A tyrosine in a loop, just past the end of a strand, was the most distinctive residue of the site on this target, a DUF3846 domain-containing protein from Eubacteriales. It offered an aromatic ring on a surface rich in aspartate and glutamate.

Target sequence: MKVLMVEPGKSPYAAEIESGLKSLQAAVGGDIQAVYPYEDPVALICNEEGKLMGLPLNRALFDDDGHIYDIVSGNFLIVGLGEEDFTDLSPDLMEKYGEQFKYPEKFARIAGEIIAVKQPATNEHREKPMMHHSGPDL

Starting nanobody: ELQLVESGGGLVQAGGSLTVSCAASGRTSSIRVMGWSRQAPGKERELVAVIIARVLKIYADTVKGRFTISRDNAKNTLYLQMNSLKPEDTAMYYCAARLPGSRSRYYWGQGTQVTVSG

Co-folded model of the target and the binder:
């Protein structure tokens, strides 16, 4: 299953993971929560207890008025939605959300409000080897 | 400003079929999740079916295989096709929708009564 991986402090990268709950749990480091912040047929998969576990703040979620209503803690994935389950993230949506999350975020409290501060893009997690490696690396 | 109006409820014989509809108006482009819940007399409201991002359909175990949720985006209308109806399906059926943001509670319609006799 092709997904977009988004890690705290890093630019996102494409990855391929096994389908199913166990693989999603491994990717986020615990029990999963699925949320649906976008019109596109995608889910945001994160750690259900990420805030309670004190995982690092990752990216903000915004309402229709542009206000922050949540901050995702820890790793999260963007996955595609099929008619009955999660599915491959399409190449177009991979590109779209890769651009949307390109810049890592830090959070500051200013005048009682929390704001997201964009950070420089990183490229240290370029491609994942799954698609380039059907066997042992050279 | 989002309004949901159910219709199509009524009396039906056990084993029969019925379709209920929910017309949405207002901020319909912001809807991420729509669904149907039901409340029988003396019972808590229970989830029946949801449609997520216009594509993913999830059903309660008690209705799976008998009920079908669908959404007509052009008409902004949510449907619940109910087949093989049982007396236990008798309830007020409520349409619900969820918008993103700090107001991430459900918006509810007024409900439509479905009564299954026999």
């Amino acid at each position: 299953m092709k997904v977009l991986m988004v890690e705290p402090g890093k630019s996102p990268y494409a990855a391929e993971i096994e389908s199913g709950l166990k693989s999603l749990q491994a990717a986020v480091g615990g029990d999963i929560q699925a949320v649906y912040p976008y019109e596109d047929p995608v889910a945001l998969i994160c750690n259900e207890e990420g805030k309670l576990m004190g995982l690092p703040l990752n990216r903000a979620l915004f309402d229709d008025d542009g206000h922050i209503y949540d901050i995702v803690s820890g790793n999260f994935l963007i996955v595609g939605l099929g008619e009955e389950d999660f599915t491959d993230l399409s190449p177009d949506l991979m590109e779209k959300y890769g651009e949307q999350f390109k810049y890592p975020e830090k959070f500051a409290r200013i005048a009682g409000e929390i704001i997201a501060v964009k950070q420089p893009a990183t490229n240290e997690h370029r491609e994942k080897p799954m698609m380039h490696h059907s066997g042992p690396d050279l | 400003e989002l309004q949901l109006v159910e219709s199509g409820g009524g009396l039906v014989q056990a084993g029969g079929s019925l379709t209920v509809s929910c017309a949405a108006s207002g901020r319909t482009s912001s809807i991420r999740v729509m669904g149907w819940s039901r409340q029988a007399p003396g019972k808590e409201r229970e989830l029946v079916a949801v449609i997520i991002a216009r594509v993913l359909k999830i059903y309660a175990d008690t209705v799976k295989g008998r009920f079908t949720i669908s959404r007509d985006n052009a008409k902004n209308t949510l449907y619940l096709q109910m087949n093989s109806l049982k007396p236990e399906d008798t309830a007020m059926y409520y349409c619900a929708a969820r918008l993103p943001g700090s107001r991430s509670r459900y918006y509810w319609g007024q409900g439509t009564q479905v009564t299954v006799s026999g």

Residues are numbered sequentially along each chain, not by an antibody scheme. Every gain, loss and tie described here was calculated rather than measured, as was every structure.

At the start, the binder's CDR2 set Ile52 against that tyrosine, target Tyr36, while binder Val55, Leu56 and Lys57 lay along the target loop from Leu81 to Glu84. In CDR1, Arg32 met target Pro37 to Glu39, and Arg27 and Ser30 made a salt bridge and a hydrogen bond, respectively, with target Asp64. This nanobody was the initial working design, and each round was compared with the working design of its time.

Round 1 made Arg32Tyr in CDR1, and predicted affinity was lower. The arginine had rested against target Pro37, Tyr38 and Glu39, hydrogen bonding to the backbone of Pro37 and Tyr38. The variant could not be placed reliably, but a stiff, neutral ring may have been a poor substitute for a flexible, positive hydrogen bond donor beside an acidic loop. Arg32 stayed.

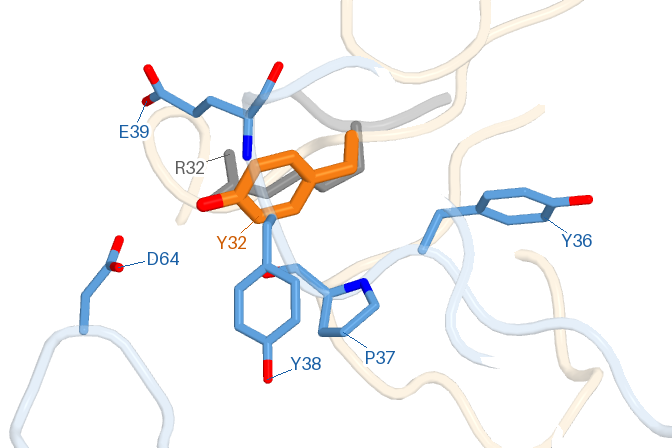
Arg32Tyr, with the old side chain in gray, the new one in orange, and target Tyr36 to Glu39 and Asp64 in blue. These views use one predicted model apiece and draw its polar contacts as dashes; the description keeps to bonds found in a majority of the models.

Round 2 combined Ala53Val and Leu56Ser in CDR2, and the pair was disfavored by the calculation. Ala53 had only grazed target Glu39, Asp40, Pro41 and Leu81, while Leu56 had leaned on target Glu84. With no dependable model of the new complex, the loss could not be assigned to either edit, and both were dropped.

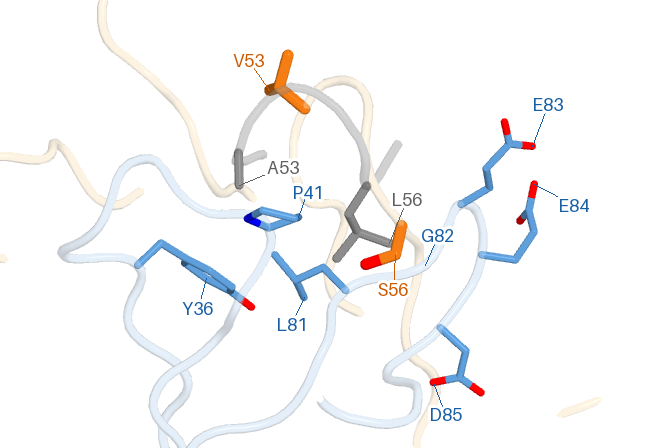
Ala53Val and Leu56Ser near target Tyr36, Pro41 and Leu81 to Asp85.

In round 3, Ala53Val alone came out behind in the prediction and was set aside. Valine added nonpolar bulk where alanine had scarcely reached the target, but its placement was uncertain, and the old contacts did not explain the loss.

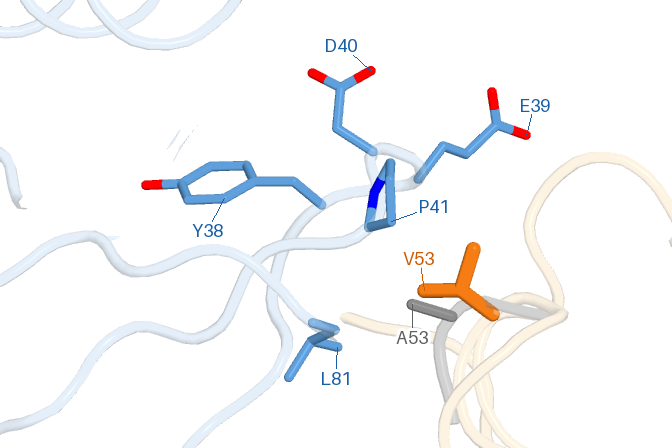
Ala53Val laid onto the earlier design's pose, beside target Tyr38 to Pro41 and Leu81.

Round 4 tried Ala53Arg, which underperformed in silico. Nearby target Glu39 and Asp40 might have seemed natural partners for a positive charge, yet no trustworthy binding geometry emerged. Arginine may have been too large for the space by target Pro41 and Leu81. Alanine remained.

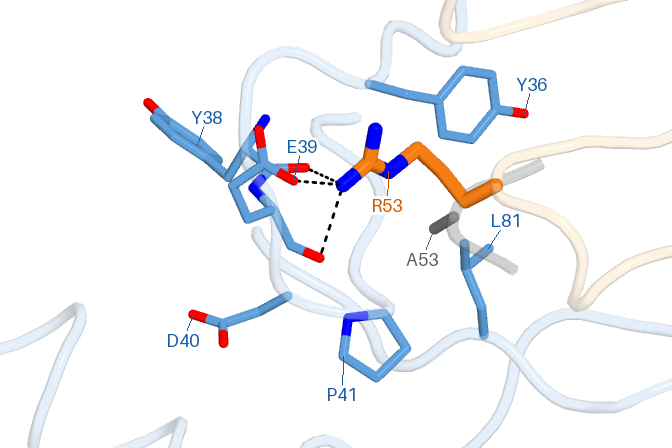
Ala53Arg among target Tyr36, Glu39, Asp40, Pro41 and Leu81.

Round 5 introduced Gly101Tyr in CDR3, and the predicted effect was positive. Glycine, lacking a side chain, had merely brushed target Tyr69. The new ring lay against both Tyr69 and target Asp63, probably burying surface that glycine had left open. Tyr101 entered the working design.

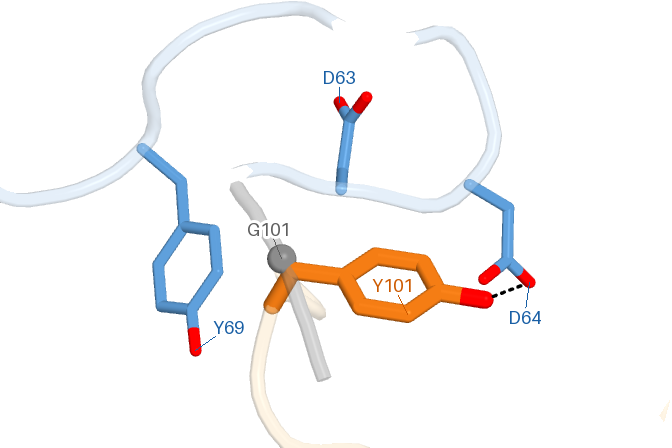
Gly101Tyr with target Asp63, Asp64 and Tyr69.

With Leu56Arg in round 6, predicted affinity was lower. In the working design, this CDR2 leucine lay against target Glu84 and Asp85, and the arginine variant had no well-defined position. Acidic neighbors did not guarantee a reward for positive charge, perhaps because leucine was covering their nonpolar parts. Leu56 was retained.

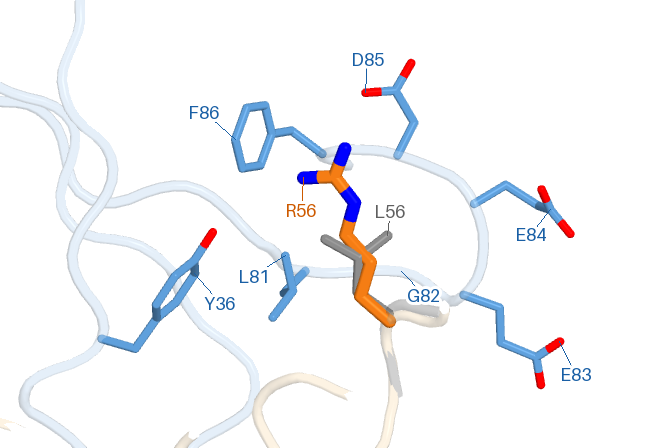
Leu56Arg beside target Tyr36 and the loop from Leu81 to Phe86.

Round 7 tested Ile52Tyr in CDR2, which was strongly disfavored by the calculation and discarded. Isoleucine had sat directly against target Tyr36. Aromatic rings can stack, but they need room, and although the new contacts could not be established, crowding was a plausible cause.

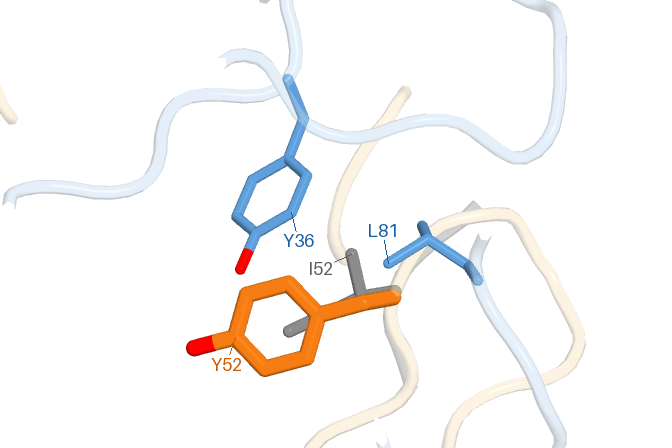
Ile52Tyr superimposed on the earlier design's pose, with target Tyr36 and Leu81.

Round 8 paired Arg32Ile in CDR1 with Tyr101Thr in CDR3 and came out far behind in the prediction. Arg32 had stretched along target Tyr36 to Glu39, hydrogen bonding to the Tyr38 backbone, and Tyr101 had covered target Asp63 and Tyr69. The short, branched replacements probably lacked the reach for these contacts, though the model was too uncertain to show it. Their effects could not be separated, and neither was kept.

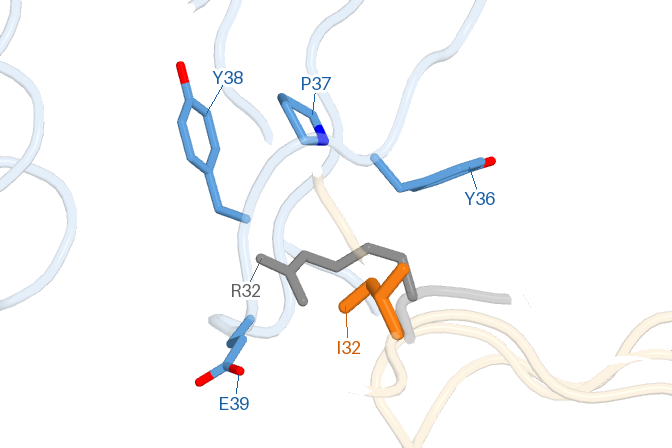
Arg32Ile next to target Tyr36, Pro37, Tyr38 and Glu39.

For Val55Ile with Leu56Phe in round 9, the predicted effect was strongly negative. Val55 had touched target Gly82, and Leu56 target Glu84 and Asp85. Both edits enlarged CDR2 side chains already in contact with this loop, so either might have overfilled the space. No reliable structure was available to check that, and the working design stood.

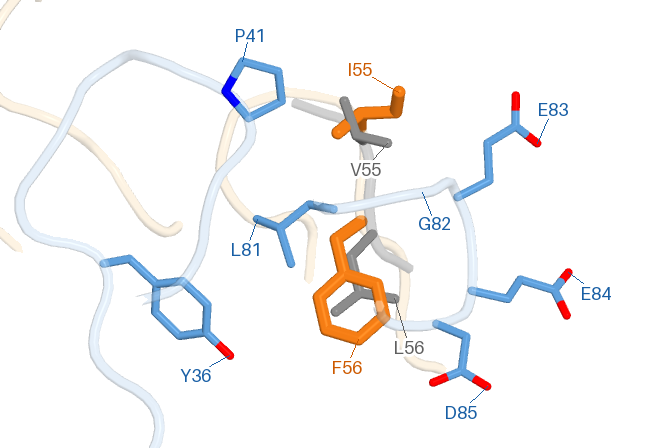
Val55Ile and Leu56Phe with target Tyr36, Pro41 and Leu81 to Asp85.

Round 10 brought Ile52Asp and Leu56Tyr together, and predicted affinity was much lower. The isoleucine on target Tyr36 gave way to a negative charge facing an acidic site, and the leucine on target Glu84 and Asp85 to a bulky ring. Either could have hurt, but how the variant sat was unresolved. Both edits were rejected.

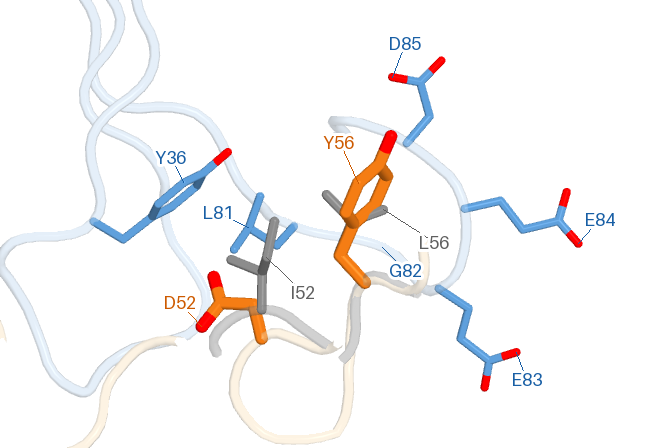
Ile52Asp and Leu56Tyr overlaid on the earlier design's pose, near target Tyr36 and Leu81 to Asp85.

In round 11, Ile52Trp with Tyr101His underperformed in silico by a wide margin and was not carried forward. The edits replaced the residue touching target Tyr36 and the one touching target Asp63 and Tyr69, leaving no credible arrangement. An oversized side chain at position 52 would have fitted the result for Ile52Tyr, but this pair did not isolate it.

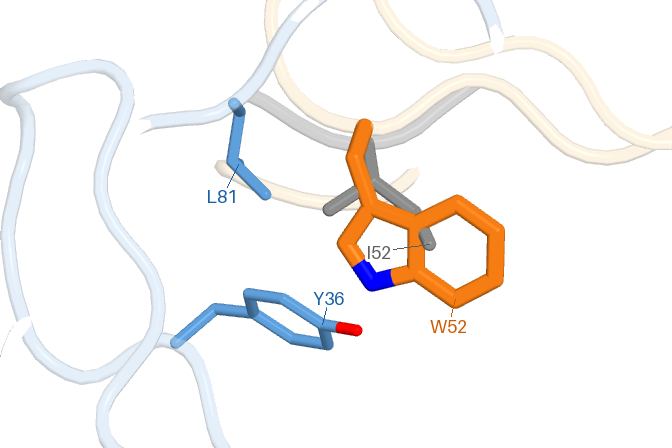
Ile52Trp laid onto the earlier design's pose, with target Tyr36 and Leu81.

Round 12 applied Ala53Val to the working design, and it was favored by the calculation. Where alanine had only skimmed target Asp40, Pro41 and Leu81, valine nestled against Tyr36, Pro41 and Leu81, a nonpolar cluster suited to its methyl groups. The same edit had lost in round 3, when the only other difference was glycine at binder position 101. Perhaps the added CDR3 contact steadied an arrangement in which valine could contribute. Val53 was kept, showing that an edit's predicted value could depend on its background.

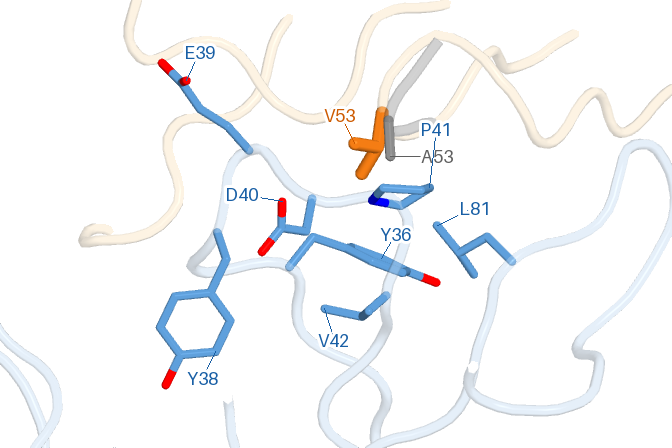
Ala53Val surrounded by target Tyr36, Tyr38 to Val42 and Leu81.

Round 13 made Lys57Ile in CDR2, which came out far behind in the prediction. Lys57 had formed a main-chain hydrogen bond with the backbone of target Glu83. Isoleucine could in principle do the same, so that contact alone did not explain the result, and the variant's own contacts were uncertain. Branching near the backbone, or losing a positive charge by an acidic loop, may have mattered. Lysine stayed.

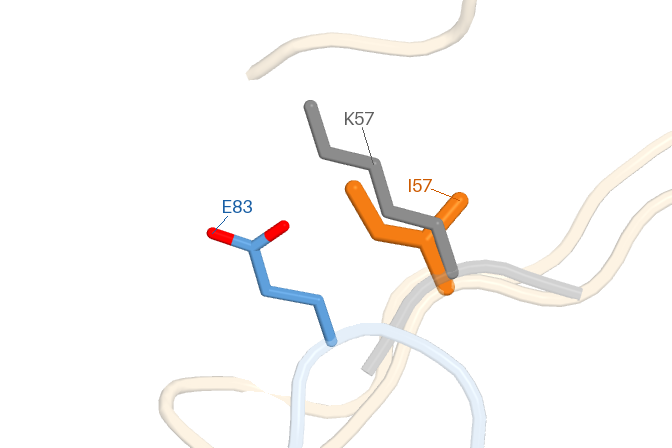
Lys57Ile placed on the earlier design's pose, next to target Glu83.

Round 14 combined Pro100Ala and Tyr101His in CDR3, and predicted affinity was higher. Ala100 kept proline's contact with target Pro37 and added a hydrogen bond from its backbone to target Tyr69. His101 still lay against target Asp63 and Tyr69, but lacked the hydrogen bond to Asp64 that Tyr101 had by then acquired. Binder Ser30 also lost its bond to Asp64.

Elsewhere in CDR3, Arg98 gained contact with target Tyr36 and a hydrogen bond to the backbone of target Ala34, while the backbone of binder Arg103 bonded to target Gln33. Replacing proline frees a backbone NH and loosens the chain, which may have let the loop settle, but neither edit could be credited alone. Both joined the working design.

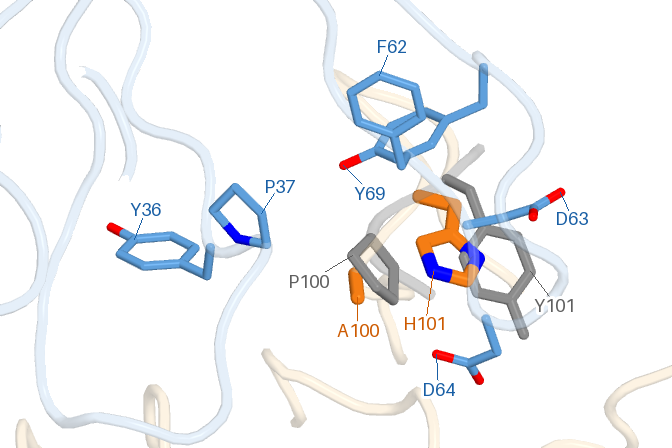
Pro100Ala and Tyr101His with target Tyr36, Pro37, Phe62 to Asp64 and Tyr69.

Round 15 tried Leu56Met, and predicted affinity was essentially unchanged. Leucine had touched target Leu81, Glu84 and Asp85. Methionine also reached Gly82, Glu83 and Phe86, while binder Val55 lost its contact with Gly82. That loss, or the cost of ordering a more flexible side chain, may have offset the wider coverage. Leu56 remained.

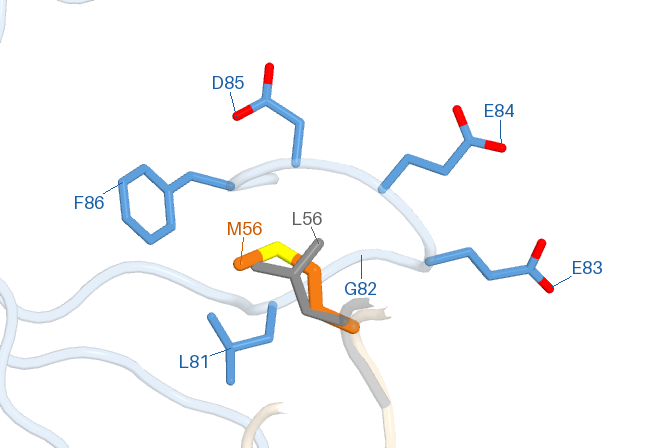
Leu56Met along the target loop from Leu81 to Phe86.

The best design overall carried Ala53Val, Pro100Ala and Gly101His relative to the start. Its predicted affinity was much higher, and its interface was modelled with confidence.

Final nanobody: ELQLVESGGGLVQAGGSLTVSCAASGRTSSIRVMGWSRQAPGKERELVAVIIVRVLKIYADTVKGRFTISRDNAKNTLYLQMNSLKPEDTAMYYCAARLAHSRSRYYWGQGTQVTVSG

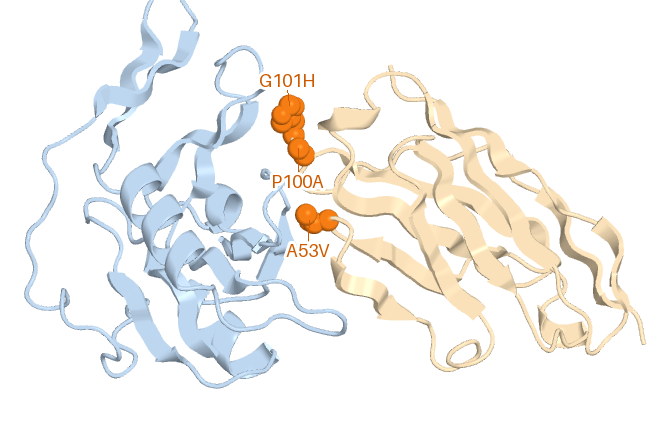
The whole final complex, with the target in pale blue, the binder in pale orange and the side chains that differ from the start as orange spheres.

Taken together, the predictions favored a binder that surrounded target Tyr36 with compact nonpolar side chains, Val33, Ile52 and Val53, flanked by Arg32 and Arg98 hydrogen bonding to the target backbone. Valine at 53 was favored only once position 101 carried a ring. Along the target loop from Leu81 to Asp85, the preferred binder had a small Val55, an uncharged leucine or methionine at 56, and lysine at 57. In CDR3, the calculations favored a ring at 101 against target Asp63 and Tyr69, best as histidine paired with Ala100. In that final model, binder Arg103 formed a salt bridge with target Asp70, although it also lay near the like charge of target Lys51.

The changes to avoid, on these predictions, were a large aromatic at binder position 52, tyrosine at 32, isoleucine at 57, and arginine at 53 or 56 despite the acidic surroundings. Aspartate at 52 and aromatics at 56 were also suspect, though they were tried only alongside other edits.